Student: What is the target here, and what are the starting sequences?

Tutor: The target is the UPF0102 protein SAMN05444141_103372 from Pseudovibrio, possibly one domain of it. The binder is a small protein of 94 residues. Structures and outcomes alike are computed, so treat them as a model's reasonable guesses, not as measurements.

Student: Then I'll set both chains down before we name any residues.

Target sequence: MQDPQKTPRATKSNLLKKQAAYRKGLQAELKAEMLLRQAGWQILERRYKTKQGEIDLIAEQDQTIVFVEVKARRGVDDGLYAITQRSQRRIANAAREWVSHHHEVVGKTLRFDAVILPKHGEAQHFPNLFEAEIF

Starting binder: MSIEEILEAIARLTGGELSIEEIDELLEILEEVSKKLWAEQDKLKEKVEKSDGEDEDELKAAIRAVIMKRAEANELKIQLRKKKRELEKQEAKQ

Predicted starting complex, target first:
């Protein structure tokens, strides 16, 4: 008689840490969203996920669609330091998938930005920190 | 030419009239610039990892400068791709 109860599961401590990390990520994304809305952007998507990557926020202003990565770090430079070629590939792959389902954006400008939230001080929006040719 | 000089020259050309062929040539140059800037960024990050902390602030400032140059190159690529799309639409209407 086999016993399937040996399937790995999160312990109570691990579950609480996962919930806390999720809430911190959500709080950072809400702050970034508020920053973008105050600058005139309309939010189209939150936490868009694919198997090949993810995008924290997708927004539109005029004829521009922006794909945004949100980084919460101790300082702004720490957030910039976390940007890698892997980060660029992942956001680009997710953007290609999103665009394939939103044909109405063909012809608009597509841009890839970061919003960095330091532990102390104001959030900063950095245009063009990533790139990809989608069209 | 330095990367800074290349970006300045392309910015000036992007502000004027360009053919589709000229745009493609500038985009190829910008792709090579982006590759070099990513490689420079990776080298600087390696130095931070191997540093005993003494030069860390200077290395991180250099990394920030490289990242800002990549952003400049990315903005130029967007402008050039937009011009190319506009010219392609004009040719399709003839």

Where on the target does the binder sit?

Tutor: On a patch built around a target helix carrying D77, D78, L80 and Y81. Beside it lie strand residues T109, R111, Q124 and F126, and a loop running from P127 to E131. The patch mixes acidic residues, greasy ones and exposed loop backbone. The starting binder meets it with its second and third helices. On helix 2, W38 and K45 lie near the target's T84 and Y81; on helix 3, a long row from K60 to R81 runs from D78 to E131.

Student: Let's start with the binder's helix 3. Would K77N strengthen how the binder grips the target?

Tutor: No, it weakens the predicted grip, so the parent sequence stays as it is. In the parent, the binder's K77 forms a salt bridge with the target's E131. N77 makes only a slight contact with A132, and the binder's E31 and R81 also lose their contacts with E131. The likely reason is charge: asparagine is neutral and cannot replace lysine's attraction to an acidic residue.

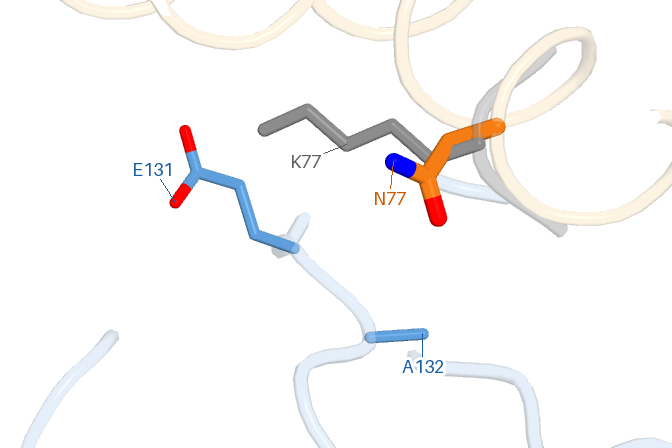
K77N on the binder, old side chain gray and new one orange, with the target's E131 and A132 in blue. Throughout, dashed lines are the polar contacts of just the one model drawn; the description keeps to bonds found in a majority of the models.

Student: Next, four mutations together on helix 3: R70D, A71V, N74K and K82T. Is binding to the target diminished in this variant?

Tutor: Yes, greatly diminished in the prediction, and the parent sequence is kept. The binder's R70 hydrogen-bonds to the backbone of the target's L129, whereas D70 has no lasting contact. N74 gives up its bond to the backbone of N128; K74 bonds to the backbone of L129 instead and packs along the loop from N128 to E131. V71 still packs on N128, and T82 stays as marginal as K82 was. Losing R70's bond may matter, but the four mutations cannot be separated.

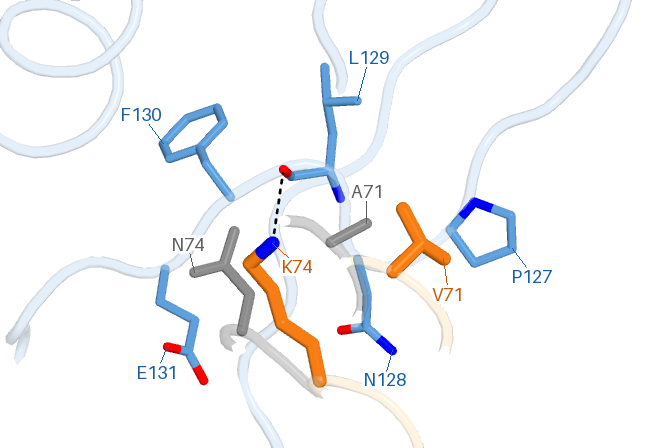
N74K and A71V on the binder, with the target's P127, N128, L129, F130 and E131.

Student: Now helix 1. Explain whether the I10V variant gains or loses affinity for the target compared with the parent sequence.

Tutor: Neither; predicted affinity is conserved, and the parent sequence carries on unchanged. Neither I10 nor V10 has a lasting contact with the target. Valine is also a close, slightly smaller relative of isoleucine, so a neutral result is unsurprising.

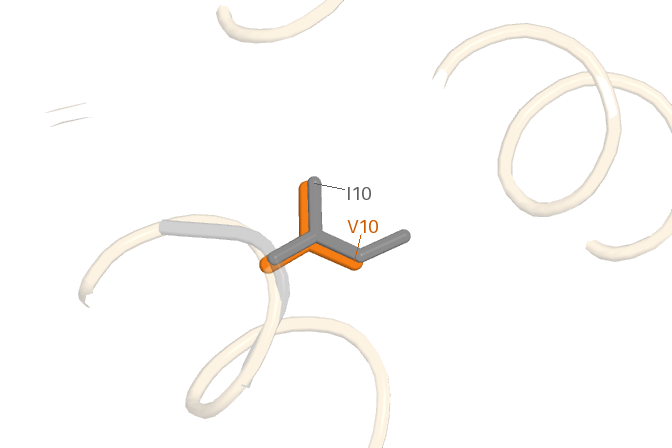
I10V on the binder, with no target residue close enough to be drawn.

Student: What about K45F, R64M, I78M and R81K together? Would they strengthen the grip?

Tutor: No, they weaken it severely in the prediction, and the parent sequence stays. The model no longer settles on one way of docking, so the new side chains' contacts cannot be read. In the parent, the binder's K45 bonds to the backbone of Y81 and R64 forms a salt bridge with D77. I78 packs on R111, and R81 forms a salt bridge with E131. K45F and R64M each remove a positive charge facing an acidic patch, which may contribute, though the set doesn't show which mutation does the damage.

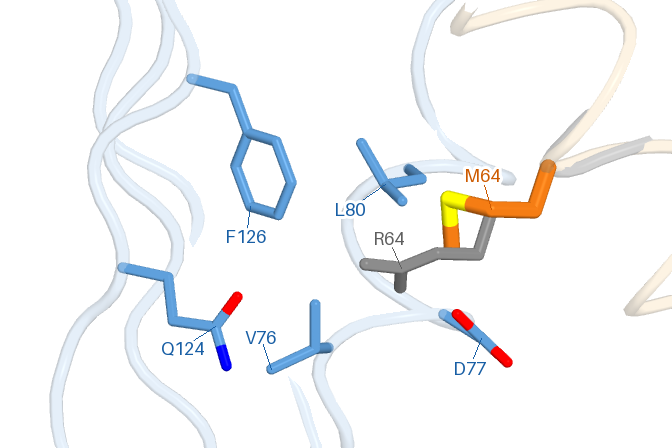
R64M, with the variant laid onto the earlier design's pose and the target's V76, D77, L80, Q124 and F126 drawn.

Student: Back to a single mutation, A71I on helix 3. Is binding to the target diminished?

Tutor: No, it is undiminished in the prediction, but not improved either, so the parent sequence is retained. The binder's A71 packs only on the target's N128, while I71 also reaches F126 and L129. Elsewhere, W38 loses its packing on T84 and Q88, and Q41 loses its bond to the backbone of I83. The larger greasy side chain's gains may simply be offset by those losses.

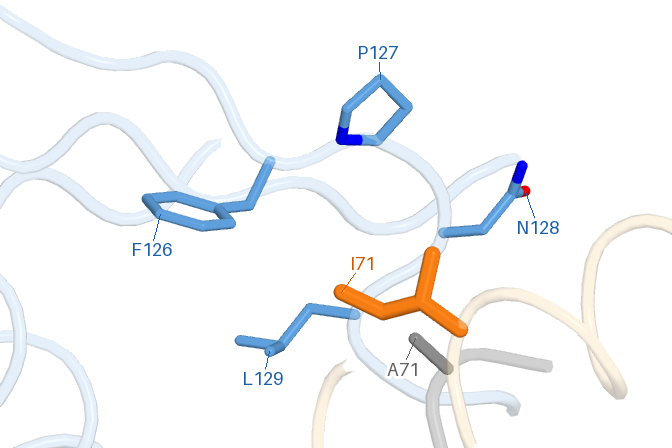
A71I on the binder, with the target's F126, P127, N128 and L129.

Student: Explain whether the variant with W38Y, V48A, M68L and I78E gains or loses affinity.

Tutor: It loses a great deal of predicted affinity, and the parent sequence is unchanged. The binder's W38 packs on T84, Q85 and Q88, but Y38 has no lasting contact. A48 is left with only a light touch on Y81, where V48 packs. L68 keeps F126 but not L80. E78 swaps packing on R111 for packing on T109 and a hydrogen bond to N128. Smaller side chains at 38 and 48 offer less surface for packing, a plausible part of the loss, but all four mutations arrive together.

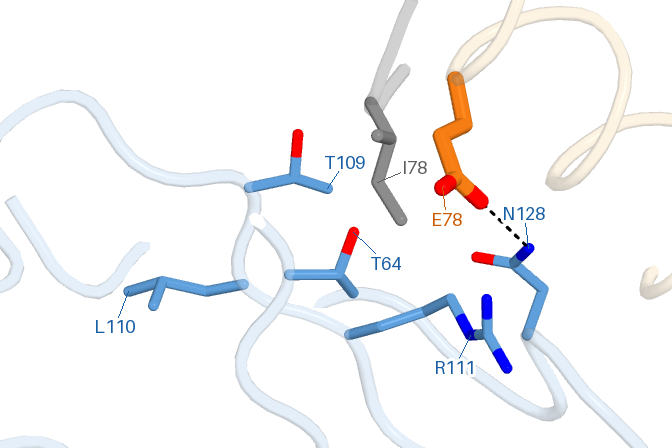
I78E on the binder, with the target's T64, T109, L110, R111 and N128.

Student: Would E49D, on helix 2, strengthen how the binder grips the target?

Tutor: No, predicted binding stays roughly where it was, and the parent sequence stands. The binder's E49 only grazes the target's Y81, while D49 forms a hydrogen bond with it. At the same time, M68 loses its packing on L80. The two changes may cancel, since the acidic charge itself is kept.

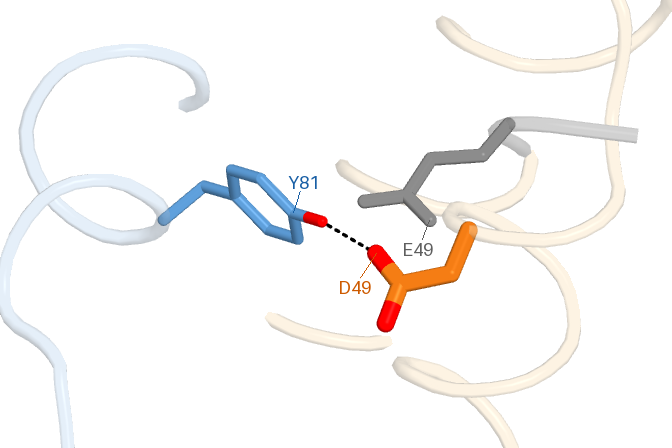
E49D on the binder, with the target's Y81.

Student: Then E31M, K60L, E75Q and R85V together. Is binding diminished?

Tutor: No, predicted binding is about level with the parent sequence, which therefore stays. The binder's E31 sits near the target's E131, two negative charges facing each other, and M31 ends that contact. K60 gives up its salt bridge with D78, while L60 packs on Y81. Q75 stays loosely beside N128, as E75 did, and V85 loses R85's light contacts. One reading is that greasy packing on an aromatic ring makes up for the lost charge pair at 60, but the set doesn't isolate that.

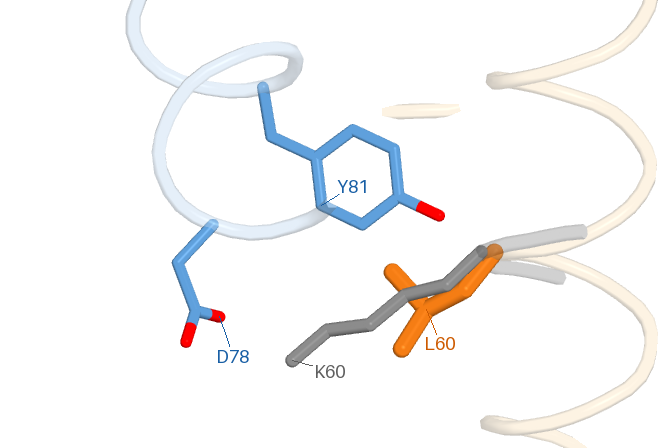
K60L on the binder, with the target's D78 and Y81.

Student: Explain whether N74A, I78M, R81L and R85H, made together, gain or lose affinity.

Tutor: They lose much of the predicted affinity, and the parent sequence remains. The whole binder shifts on the target. A74 still packs on N128 but loses the bond to its backbone and the packing on E131. L81 drops the salt bridge with E131, and H85 has no lasting contact. M78 ends up against the target's W41 and Q61 instead of R111. Alanine and leucine cannot replace the polar and charged contacts of N74 and R81, which may help explain the shift.

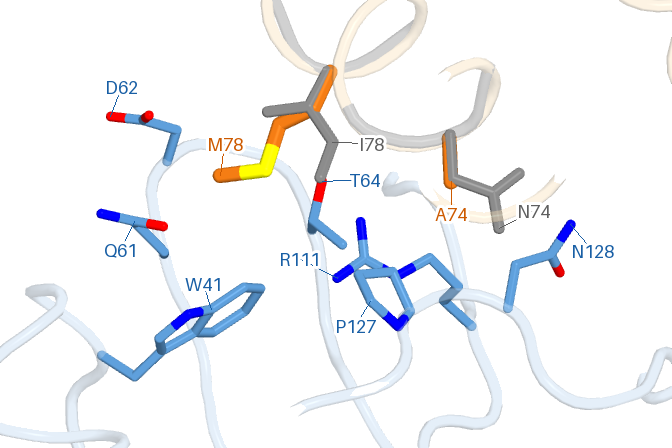
N74A and I78M, with the old binder laid onto the new pose and the target's W41, Q61, D62, T64, R111, P127 and N128 drawn.

Student: Position 49 again, now E49M. Would that strengthen the grip?

Tutor: No, the predicted grip is about the same, and the parent sequence is kept. The binder's M49 only brushes the target's Y81, just as E49 does. D42 loses its hydrogen bond to Q85 and M68 its packing on L80, yet the prediction barely moves. Since the contact at 49 is marginal either way, removing the charge there seems to cost little.

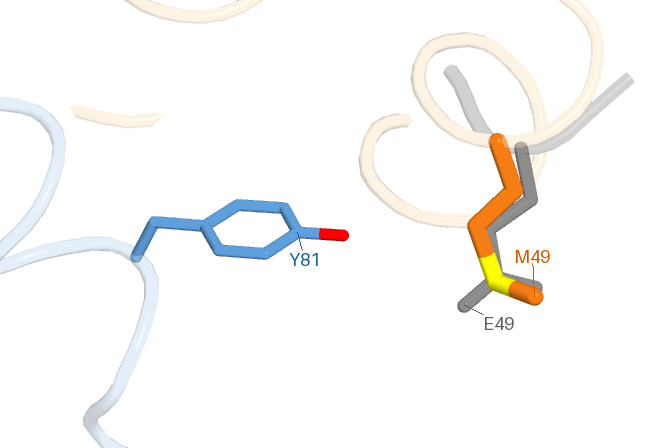
E49M on the binder, with the target's Y81.

Student: How about R81W, near the end of helix 3? Is binding to the target diminished?

Tutor: Yes, predicted binding is diminished, so the parent sequence isn't replaced. The binder's R81 forms a salt bridge with the target's E131 and packs on E133. W81 packs on A132 instead. S34 picks up a hydrogen bond to E131, but that doesn't rescue the result. Tryptophan is large and aromatic but uncharged, so it probably cannot make up for arginine's attraction to the acidic residue.

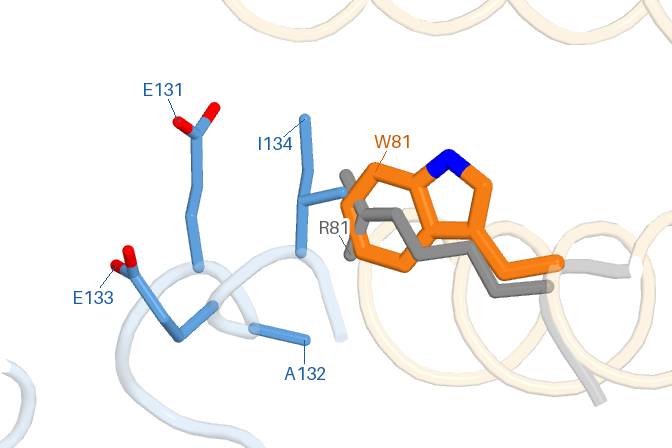
R81W on the binder, with the target's E131, A132, E133 and I134.

Student: Explain whether I63R, R70I, E75Q and R85E, taken together, gain or lose affinity.

Tutor: They lose a large share of the predicted affinity, and the parent sequence holds. The binder's R63 still packs on the target's Y81, as I63 does. I70, however, only skims N128 and L129, without R70's bond to the backbone of L129. Q75 is as loosely placed as E75, and E85 loses R85's light contacts. On helix 2, Q41 and D42 lose their hydrogen bonds. Isoleucine's side chain cannot hydrogen-bond, so R70I is a plausible contributor, not a proven one.

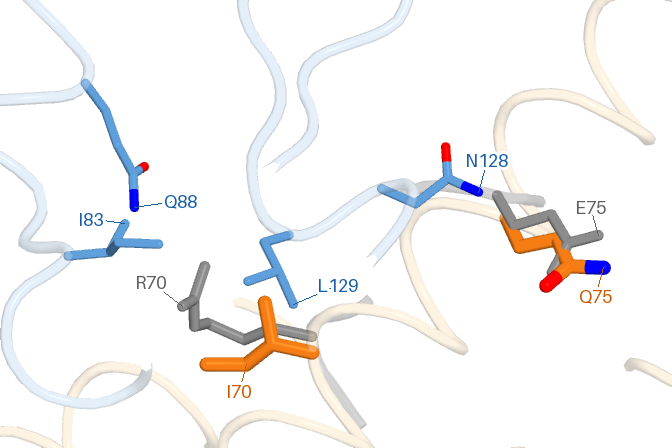
R70I and E75Q on the binder, with the target's I83, Q88, N128 and L129.

Student: I78M has come up in larger sets. Made alone, would it strengthen how the binder grips the target?

Tutor: Yes, it strengthens predicted binding, and the variant with M78 becomes the new parent sequence. The binder's I78 packs on the target's R111, while M78 packs on both T109 and R111. E75 also gains a hydrogen bond to N128. There are costs on helix 2, where Q41 and K45 lose their bonds to the target's backbone and W38 its packing on T84. Methionine's longer, flexible side chain probably suits this spot better. In the earlier sets, its partners could have masked that benefit.

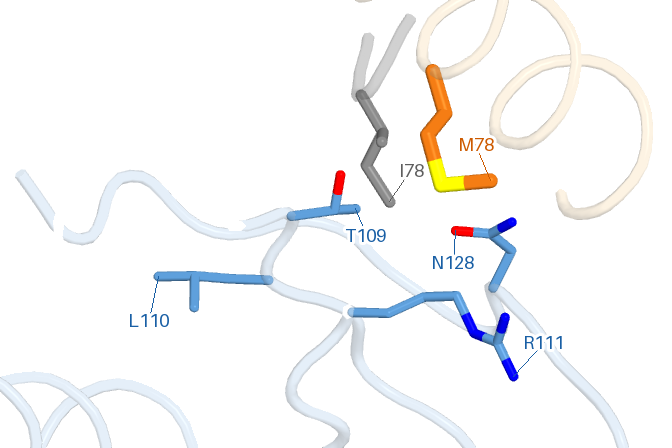
I78M on the binder, with the target's T109, L110, R111 and N128.

Student: Working from that new parent, is binding to the target diminished by K50A?

Tutor: No, it is undiminished in the prediction, though no better, so the parent with M78 stays. Neither K50 nor A50 has a lasting contact with the target. Losing a positive charge there seems to matter little, presumably because it isn't engaged with the target.

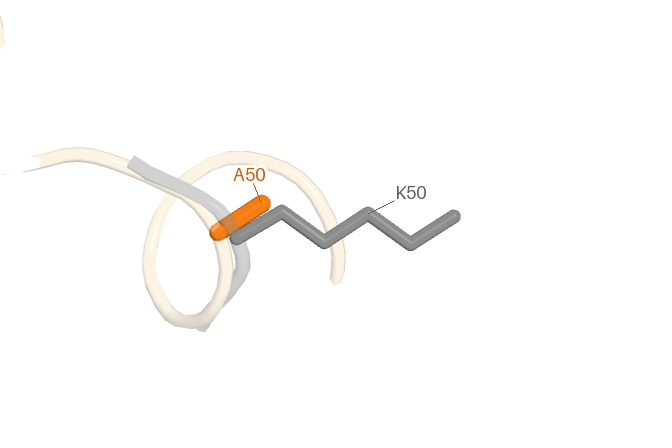
K50A on the binder, with no target residue close enough to be drawn.

Student: Explain whether A71M gains or loses affinity compared with the parent sequence.

Tutor: Neither; predicted affinity is conserved, and the parent sequence stays. The binder's A71 now only grazes P127 and N128, while M71 packs on F126, P127 and L129. But I67, one turn earlier on the same helix, loses its packing on L80 and L129. The larger side chain may just be trading one greasy contact for another.

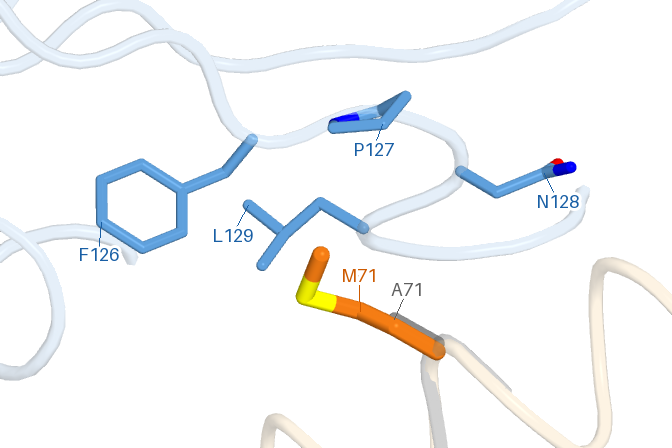
A71M on the binder, with the target's F126, P127, N128 and L129.

Student: Next come E4D, E25K, W38Y and K45R together. Would they strengthen the grip?

Tutor: Yes, the predicted grip is stronger, and all four mutations carry forward in a new parent sequence. The binder's K45 packs on the target's Y81; R45 keeps that packing and adds a hydrogen bond to the backbone of Y81. Y38 gives up W38's packing on Q85 and only lightly meets Q88 and F130. Positions 4 and 25 have no lasting target contact before or after. Arginine keeps the positive charge and can hydrogen-bond, so K45R is a plausible source of the gain, but nothing here tests it alone.

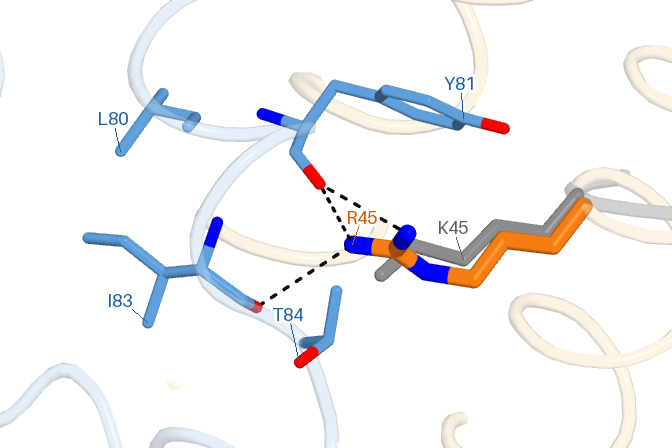
K45R on the binder, with the target's L80, Y81, I83 and T84.

Student: On that updated parent, is binding diminished by E49K, D57G, A61L and N74S?

Tutor: Yes, predicted binding is diminished, and the parent sequence is left alone. The binder's N74 bonds to the backbone of the target's N128. S74 loses that bond, though it still packs on N128 and E131 and hydrogen-bonds to E131. K49 and G57 lose light contacts with Y81 and R74, while L61 stays as loosely placed near D77 as A61. Elsewhere, I67 loses its packing and R81 its salt bridge with E131. Serine's shorter side chain may explain the lost backbone bond, but the drop belongs to the whole set.

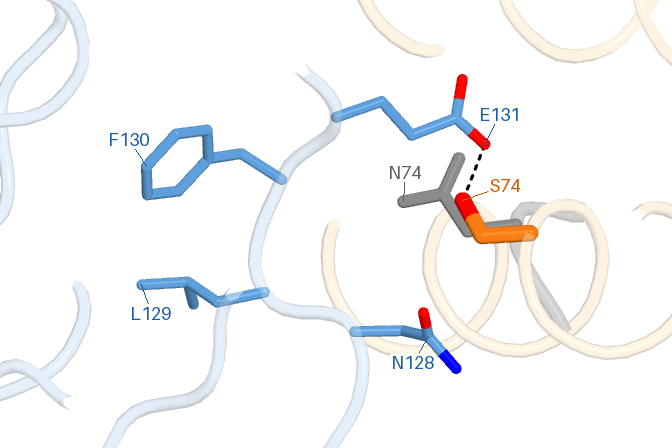
N74S on the binder, with the target's N128, L129, F130 and E131.

Student: I10V again, this time on the updated parent. Does it gain or lose affinity?

Tutor: Neither; predicted affinity is conserved, and the parent sequence remains. As before, position 10 has no lasting target contact with either residue, so a small change between two greasy side chains has little to act on.

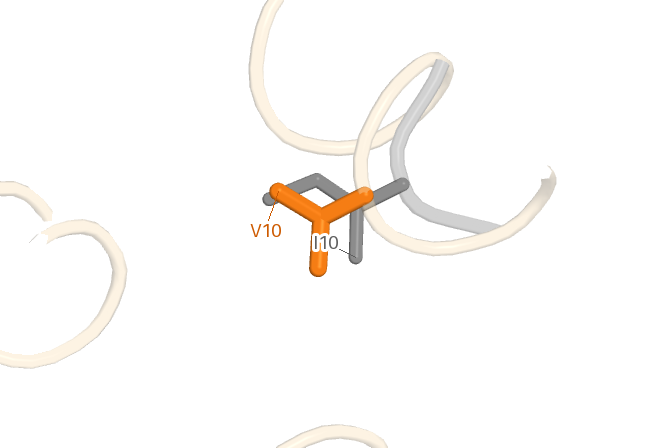
I10V on the binder, with no target residue close enough to be drawn.

Student: So which sequence ends up as the best?

Tutor: The one carrying I78M plus E4D, E25K, W38Y and K45R. It is predicted to bind better than the starting design, though whether it really binds is unknown.

Final binder: MSIDEILEAIARLTGGELSIEEIDKLLEILEEVSKKLYAEQDKLREKVEKSDGEDEDELKAAIRAVIMKRAEANELKMQLRKKKRELEKQEAKQ

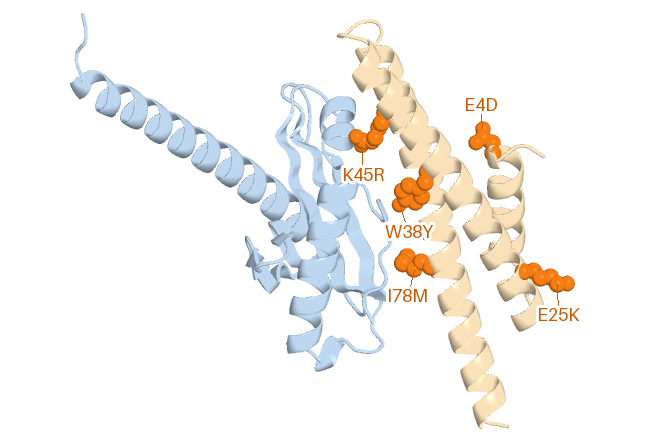
The whole final complex, target pale blue and binder pale orange, with the side chains that differ from the start as orange spheres.

Student: What does this target want from a binder, then?

Tutor: The predictions favor positive charge opposite its acidic residues. On the binder, K77 and R81 face the target's E131, and single mutations that remove either charge weaken predicted binding. R64 faces D77 in the same way, though its loss is tested only within a set. K60 faces D78, but leucine there is tolerated in a mixed set, so that charge looks less essential.

Student: And the exposed loop backbone?

Tutor: It seems to want polar side chains that can reach it. R70 bonds to the backbone of L129 and N74 to that of N128. Every set that replaces either one does worse, including those with aspartate or isoleucine at 70 and lysine, alanine or serine at 74. Other mutations are always present, so this is a strong hint, not proof. R45, bonding to the backbone of Y81, fits the same pattern.

Student: Where do greasy side chains belong?

Tutor: Around Y81, L80, L129 and F126, where the binder's V48, I63, I67 and M68 pack. At 78, the predictions favor a long, flexible methionine over isoleucine, against T109 and R111. At 71, bigger is not better: isoleucine and methionine add contacts without a predicted gain.

Student: What should I avoid, and where am I free to change things?

Tutor: Avoid trading the charges at 77 and 81 for neutral side chains, even a large aromatic one, and be wary of replacing R70 or N74. Positions 10 and 50 look free for the changes tried, and 49 tolerates aspartate or methionine. Above all, don't judge a mutation by its new contacts alone, because gains in one place often come with losses in another.